# Mutating a minibinder against a Fur family regulator

A tyrosine flanked by arginines stands out on one helix of the target, a Fur family transcriptional regulator from Bacteroidia. Nearby lie two strands and a loop carrying a lysine. The structures and outcomes below were all computed, and none came from an assay.

Target sequence: MNASEILKHNGLKKSAQRIAVINILQKHIIPLSEDEIKEEMGEIYDRVTFYRTIQALCNAKIIHRIIVDKTCVEYALNTEEDAHHSHIHFYCTVCHSVTCLKNTPIKQYDLPDGYQQKECQVLIKGICPSCNSSQ

Starting 68-residue minibinder: GSIYTIAEIPLANGKYLSIEFDARTRTYSLYIYDNSRPKGENLIDIARAESVKELAAFVADFLEEYGQ

This is the structural model for those sequences.
């Protein structure tokens, strides 16, 4: 599904920045930082507009934030399969990459009466396979 | 240091806005913290501003999003 169709399906008006962010995230398939997305957006990038674009796309559940700390924030597309499933993200402390571990199962917990799970995100920090094999 | 906290502003629902200025880069960082979360896991939103104009825009946006 292309960016325009995704935006229409989720009730959002098209804009150049919204289309560009979705296209860039679709192309790379991995989480990207603001700087990485900015590099591909080129001249249409504007810092305040980018923030507002991210907010609109997050609120519509098209993308999500991965906040590792003050220095590492990345963005990733939500897939329809991920809309109701838990996410595991892995942050490498050596190369600073963020990877979605879509095939790694998360423990399921029975929530107490009255609690309703809307989403579950897990962030694991460690050493990725590439960096680990280089030791 | 070169990093100064210039404001901490309470918001709705146990959240607050922290604004830092980095004198070396002359930039502002805006952080939304959620006090209902454990320390080290309570940062829920972030923006960086390279001018006072951008800072004002981000403050307005954060107050609209989290100030209610």
């Amino acid at each position: 599904m292309n960016a325009s169709e995704i935006l229409k399906h989720n009730g959002l008006k098209k804009s150049a920045q919204r289309i560009a962010v979705i296209n860039i995230l679709q192309k790379h398939i991995i989480p990207l930082s603001e700087d990485e997305i900015k590099e591909e957006m080129g001249e249409i990038y504007d810092r305040v507009t980018f923030y507002r674009t991210i907010q609109a796309l997050c609120n519509a559940k098209i993308i999500h934030r991965i906040i590792v700390d003050k220095t590492c924030v990345e963005y990733a597309l939500n897939t329809e399969e991920d809309a109701h499933h838990s996410h595991i993200h892995f942050y490498c402390t050596v190369c600073h990459s963020v990877t979605c571990l879509k095939n790694t199962p998360i423990k399921q917990y029975d929530l107490p009466d009255g609690y309703q799970q809307k989403e579950c995100q897990v962030l694991i920090k460690g050493i990725c396979p590439s960096c680990n094999s280089s030791q | 240091g070169s990093i100064y906290t210039i404001a901490e502003i309470p918001l709705a629902n146990g959240k607050y806005l922290s604004i830092e200025f980095d004198a070396r880069t002359r930039t502002y960082s805006l952080y939304i913290y959620d006090n209902s979360r454990p320390k080290g896991e309570n940062l829920i939103d972030i923006a960086r501003a390279e001018s006072v104009k951008e800072l004002a825009a981000f403050v307005a946006d954060f107050l609209e999003e989290y100030g209610q």

The tyrosine is the target's Y51, between R47 and R52, and the lysine is K70. The binder met this site mainly with its fourth strand and its helix. Each variant was built on the best design so far and compared with it. Mutated residues always belong to the binder, and the partners they contact belong to the target.

## E54→K + D61→Y + F62→H

On the binder's helix, E54 formed a salt bridge with R47, D61 formed one with R52, and F62 lay against Y51. The variant scored far below the starting design and could not be placed reliably on the target. Removing two acids and facing an arginine with lysine probably spoiled the charge match.

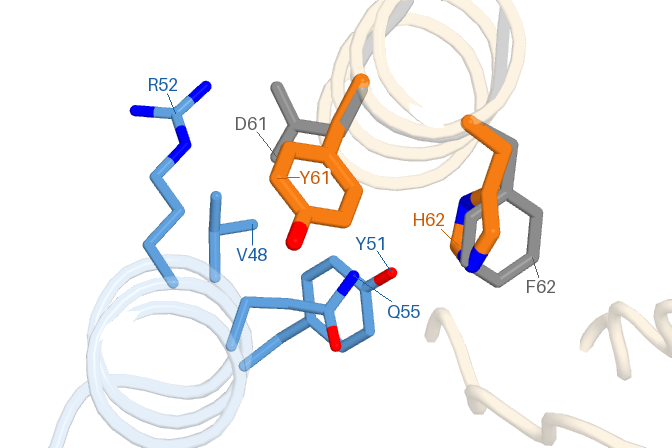
D61→Y + F62→H laid onto the earlier pose near target V48, Y51, R52 and Q55, with old side chains gray, new ones orange and target residues blue. Throughout, dashed lines are the polar contacts of just the one model drawn; a bond that most other predictions lack is treated as absent in the text.

## D45→N + E50→D

D45, on the fourth strand, hydrogen-bonded to Y51 and paired with the target's R65, while E50, in the following loop, paired with R47. This variant scored far above the start and became the best design so far.

N45 hydrogen-bonded to Q55 and R65, and D50 kept the salt bridge. Binder A47 replaced F62 against Y51, and binder E65 reached Q55. An amide both donates and accepts hydrogen bonds, which may suit this spot, although neither mutation was tested alone.

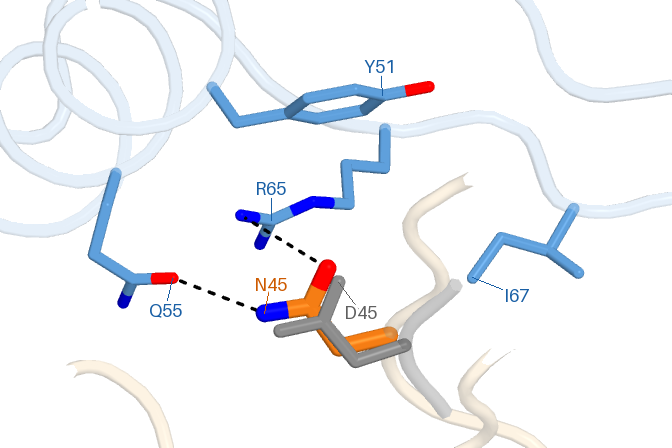
D45→N with target Y51, Q55, R65 and I67.

## F58→V + D61→M

F58 spread across the target's R47, V48 and Y51, and D61 still paired with R52. The changes scored above the best design so far and were kept. V58 touched only Y51, while M61 lay along Y51 and R52. Nonpolar packing around the tyrosine may have outweighed the lost salt bridge.

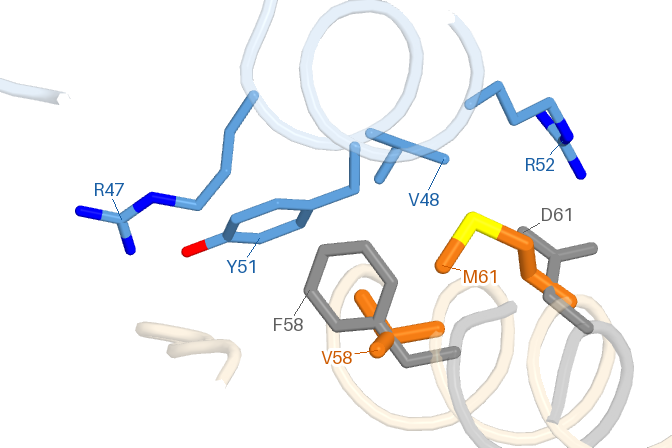
F58→V + D61→M with target R47, V48, Y51 and R52.

## I46→M + R48→Q + D50→E

Binder I46 rested against K70 and V73, and D50 paired with R47. Binder R48 bonded to Y51 through its own backbone and also hydrogen-bonded to the backbone of K70. The result was about level, so nothing was carried forward. M46 and E50 preserved their predecessors' contacts, which may explain the tie, while Q48 lost the bond to K70.

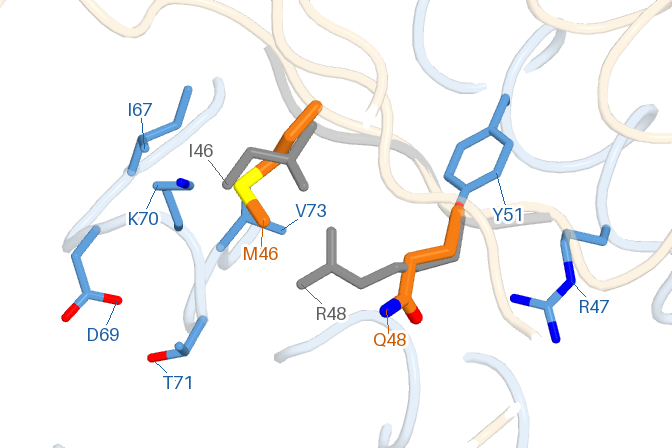
I46→M + R48→Q with target R47, Y51, I67, K70 and V73.

## I44→E + R48→K + D50→F

I44 only grazed the target's R65 and I67, whereas binder R48 bonded to Y51 and K70, and D50 paired with R47. The variant fell far below the best design so far, with no dependable pose. Losing the acid beside R47 was a plausible cause, though the other mutations could have contributed.

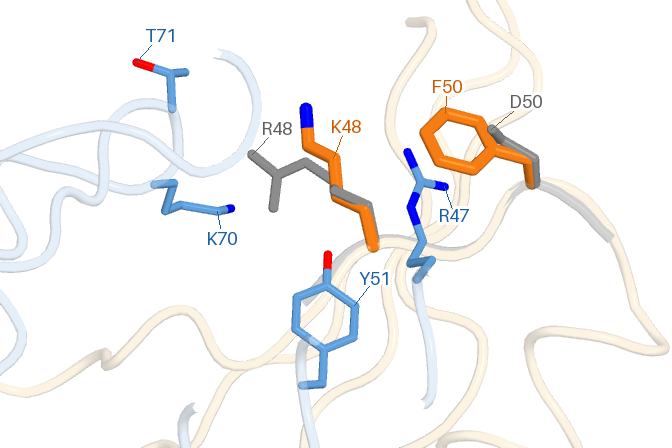
R48→K + D50→F laid onto the earlier pose near target R47, Y51, K70 and T71.

## E20→F + Y31→T + L43→G

These binder residues surrounded K70: E20 supplied a salt bridge, Y31 packed against it, and L43 touched both it and I67. Replacing them scored far below the best design so far, and no convincing complex emerged. The lysine had probably lost both its countercharge and the cover for its hydrocarbon stem.

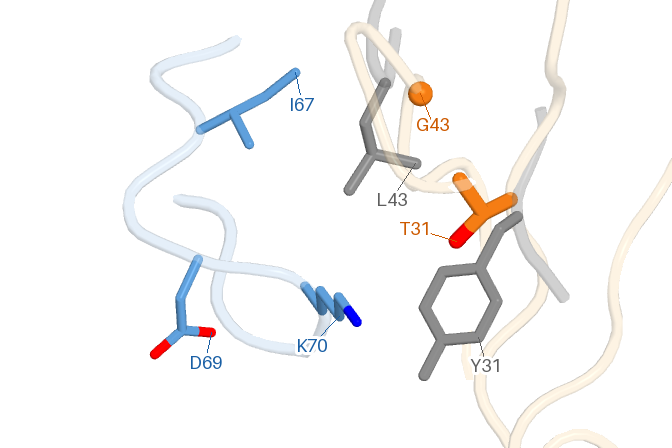
L43→G + Y31→T with target I67, D69 and K70.

## Y16→R + A23→K

Neither Y16, on the second strand, nor A23, in a loop, touched the target consistently. The variant scored about even and was not kept. The new side chains also stayed clear, so the added positive charge seemed to matter little there.

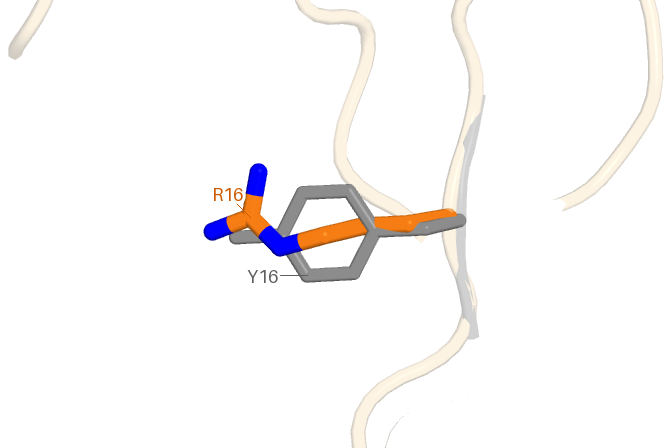
Y16→R, with no target residue close enough to draw.

## E20→R + Y66→L

E20 paired with K70, and Y66, on the helix, just brushed Q55. This one came in below the best design so far. R20 put positive charge near K70, and binder R48 lost its bond to that lysine's backbone, although binder Y33 gained one to K70. L66 remained marginal, making repulsion the likelier explanation.

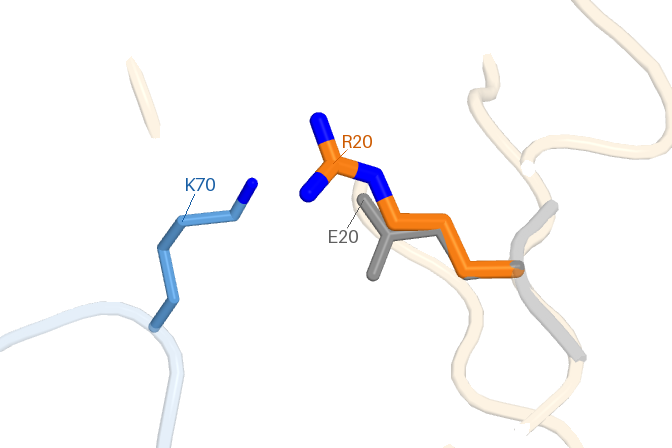
E20→R beside target K70, with the old binder laid onto the new pose.

## A57→L + M61→P

A57 sat against the target's V48, and M61 covered Y51 and R52. The pair scored far below the best design so far and gave no trustworthy pose. Proline lacks the backbone hydrogen a helix needs, and leucine may have been too large beside V48.

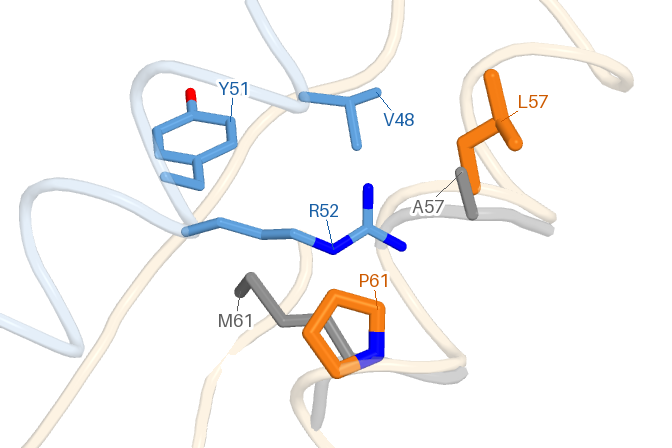
M61→P + A57→L laid onto the earlier pose near target V48, Y51 and R52.

## G14→D + V52→K + A57→G

Binder G14, in a loop, and V52, on the helix, had no steady partners, while A57 touched V48. The variant scored above the best design so far and took its place.

D14 and K52 made no lasting contacts, and G57 only skimmed V48 and R52. However, binder E64 gained a salt bridge with R52, and E54 packed against R47 again. Removing a methyl may have let the helix settle differently, but the contacts did not establish which mutation helped.

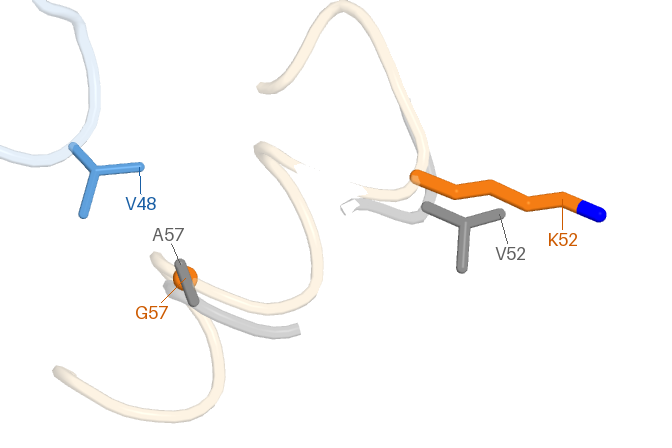
A57→G + V52→K with target V48.

## E64→Q + E65→D

Binder E64 paired with R52, and E65 now lay against Q55 and hydrogen-bonded to N59. These conservative changes scored below the best design so far. Q64 lost steady contact, and D65 still touched Q55 but missed N59. Charge appeared to matter at the first position and reach at the second.

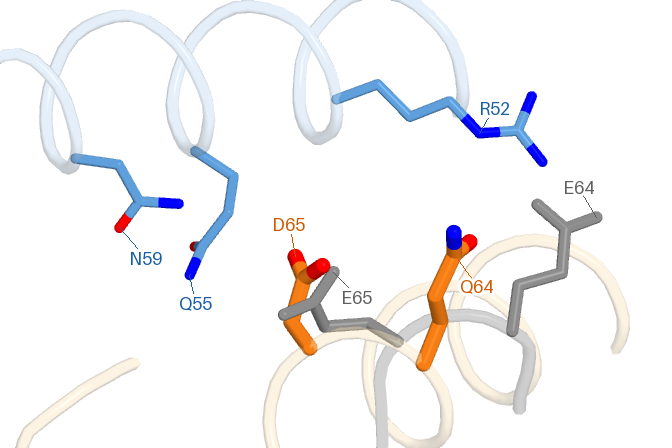
E65→D + E64→Q with target R52, Q55 and N59.

## E20→M + I46→Y

E20 provided the countercharge to K70, and I46 packed against K70 and V73. The variant landed far below the best design so far. M20 hardly reached the lysine, and Y46 retained only V73. New links from binder Y33 to K70 and binder R48 to target D35 apparently could not compensate.

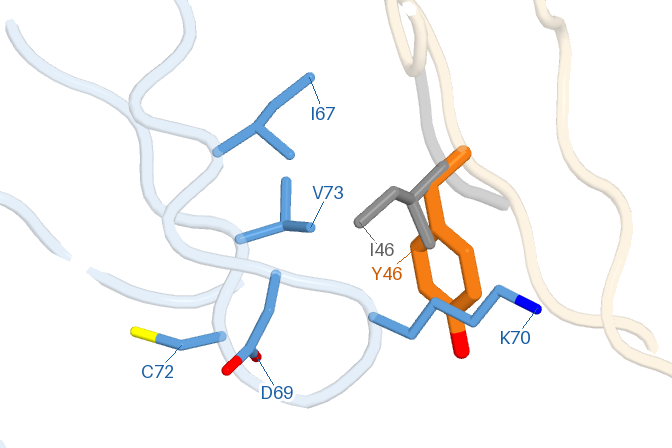
I46→Y with target I67, D69, K70, C72 and V73.

## E20→D + A47→Q + A49→P

E20 paired with K70. On the binder's fourth strand, A47 sat against Y51, and A49 grazed the target's R47. Scoring far below the best design so far, this variant had no reliable placement. Glutamine could have crowded Y51, proline could have distorted the strand, or aspartate could have fallen short of K70.

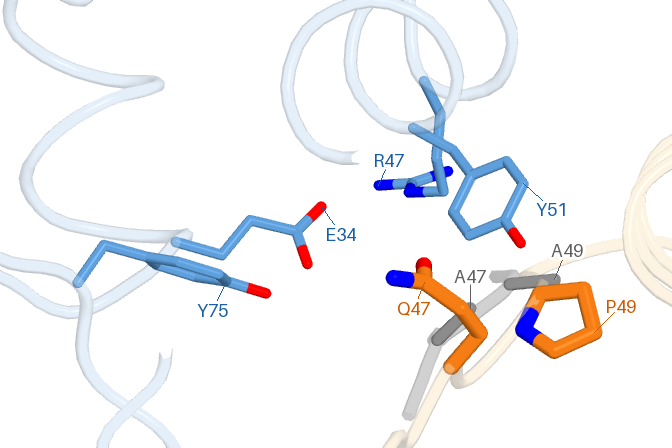
A47→Q + A49→P with target E34, R47, Y51 and Y75.

## N45→Y + R48→I + E54→M

N45 hydrogen-bonded to Q55 and R65, binder R48 bonded to Y51 and K70, and E54 paired with R47. The outcome was far below the best design so far, and the binding mode was uncertain. Largely nonpolar replacements probably left several polar target groups without partners.

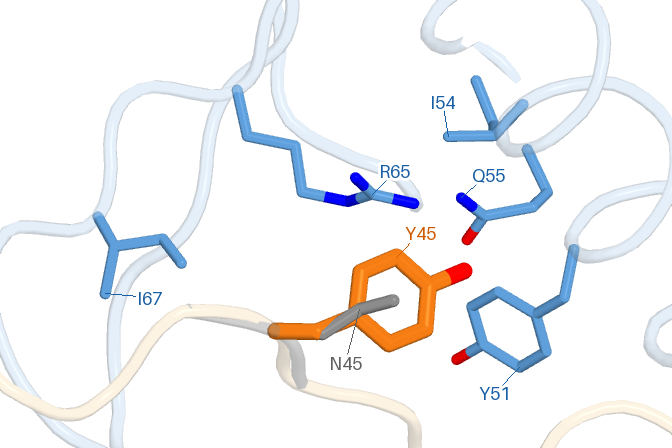
N45→Y laid onto the earlier pose near target Y51, I54, Q55, R65 and I67.

## E54→R + E65→Q

E54 paired with R47, and binder E65 contacted Q55 and N59. The variant scored far below the best design so far, without a credible pose. As with the earlier lysine, a positive residue at position 54 would be expected to repel R47.

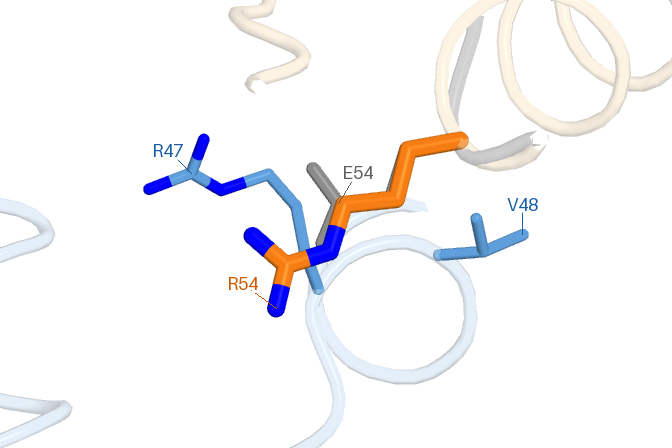
E54→R laid onto the earlier pose near target R47 and V48.

## L43→F + M61→W

L43 packed against I67 and K70, and M61 against Y51 and R52. The two aromatics scored far below the best design so far. Both kept those partners, with F43 adding D69 and W61 adding Q55, while binder N45 stopped packing against R65. The contacts did not readily explain the drop, though bulk may have strained the fit.

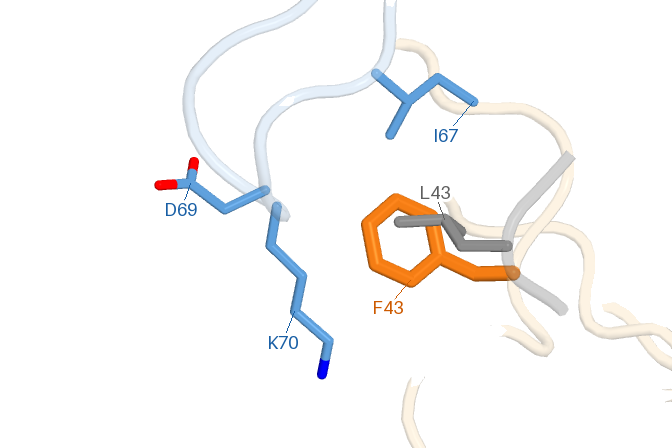
L43→F with target I67, D69 and K70.

## N45→D + I46→V

N45 bonded to Q55 and R65, and I46 touched K70 and V73. This variant scored below the best design so far. D45 kept the bond to Q55 and formed a salt bridge with R65, but the shorter V46 lost K70. Either that lost packing or the return to aspartate could have been responsible.

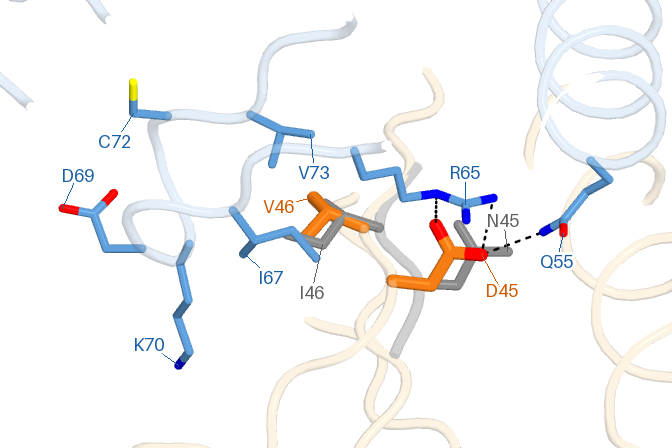
I46→V + N45→D with target Q55, R65, I67, K70 and V73.

## The final design and what the target wants

The best design overall carried G14→D + D45→N + E50→D + V52→K + A57→G + F58→V + D61→M. It scored far above the start, with a confidently predicted interface.

Final sequence: GSIYTIAEIPLANDKYLSIEFDARTRTYSLYIYDNSRPKGENLINIARADSKKELAGVVAMFLEEYGQ

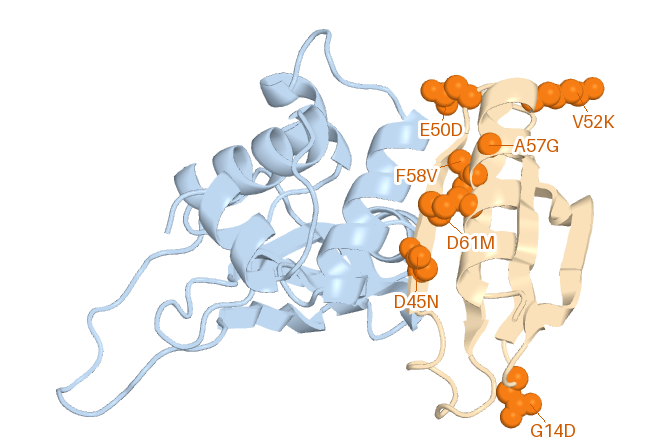
The final complex, with the target pale blue, the binder pale orange and side chains that differ from the start shown as orange spheres.

The predictions favored acids facing the target's positive charges: binder E20 at K70, D50 and E54 at R47, and E64 at R52. Glutamate also appeared acceptable at position 50. Around the target's Y51, they favored modest nonpolar side chains, namely binder A47, V58 and M61, with glycine nearby at 57.

At the K70 loop, the preferred arrangement was packing from binder Y31, L43 and I46, plus a hydrogen bond from R48, although methionine at 46 and glutamine at 48 were tolerated in one combination. The target's Q55, R65 and N59 were best served by binder N45 and the long side chain of E65.

Since mutations always came in groups, these preferences remain inferences. The predictions argued against positive charge at binder positions 20 and 54, proline in the contacting strand or helix, and bulky aromatics at 43, 45, 46 and 61, even where those added contacts.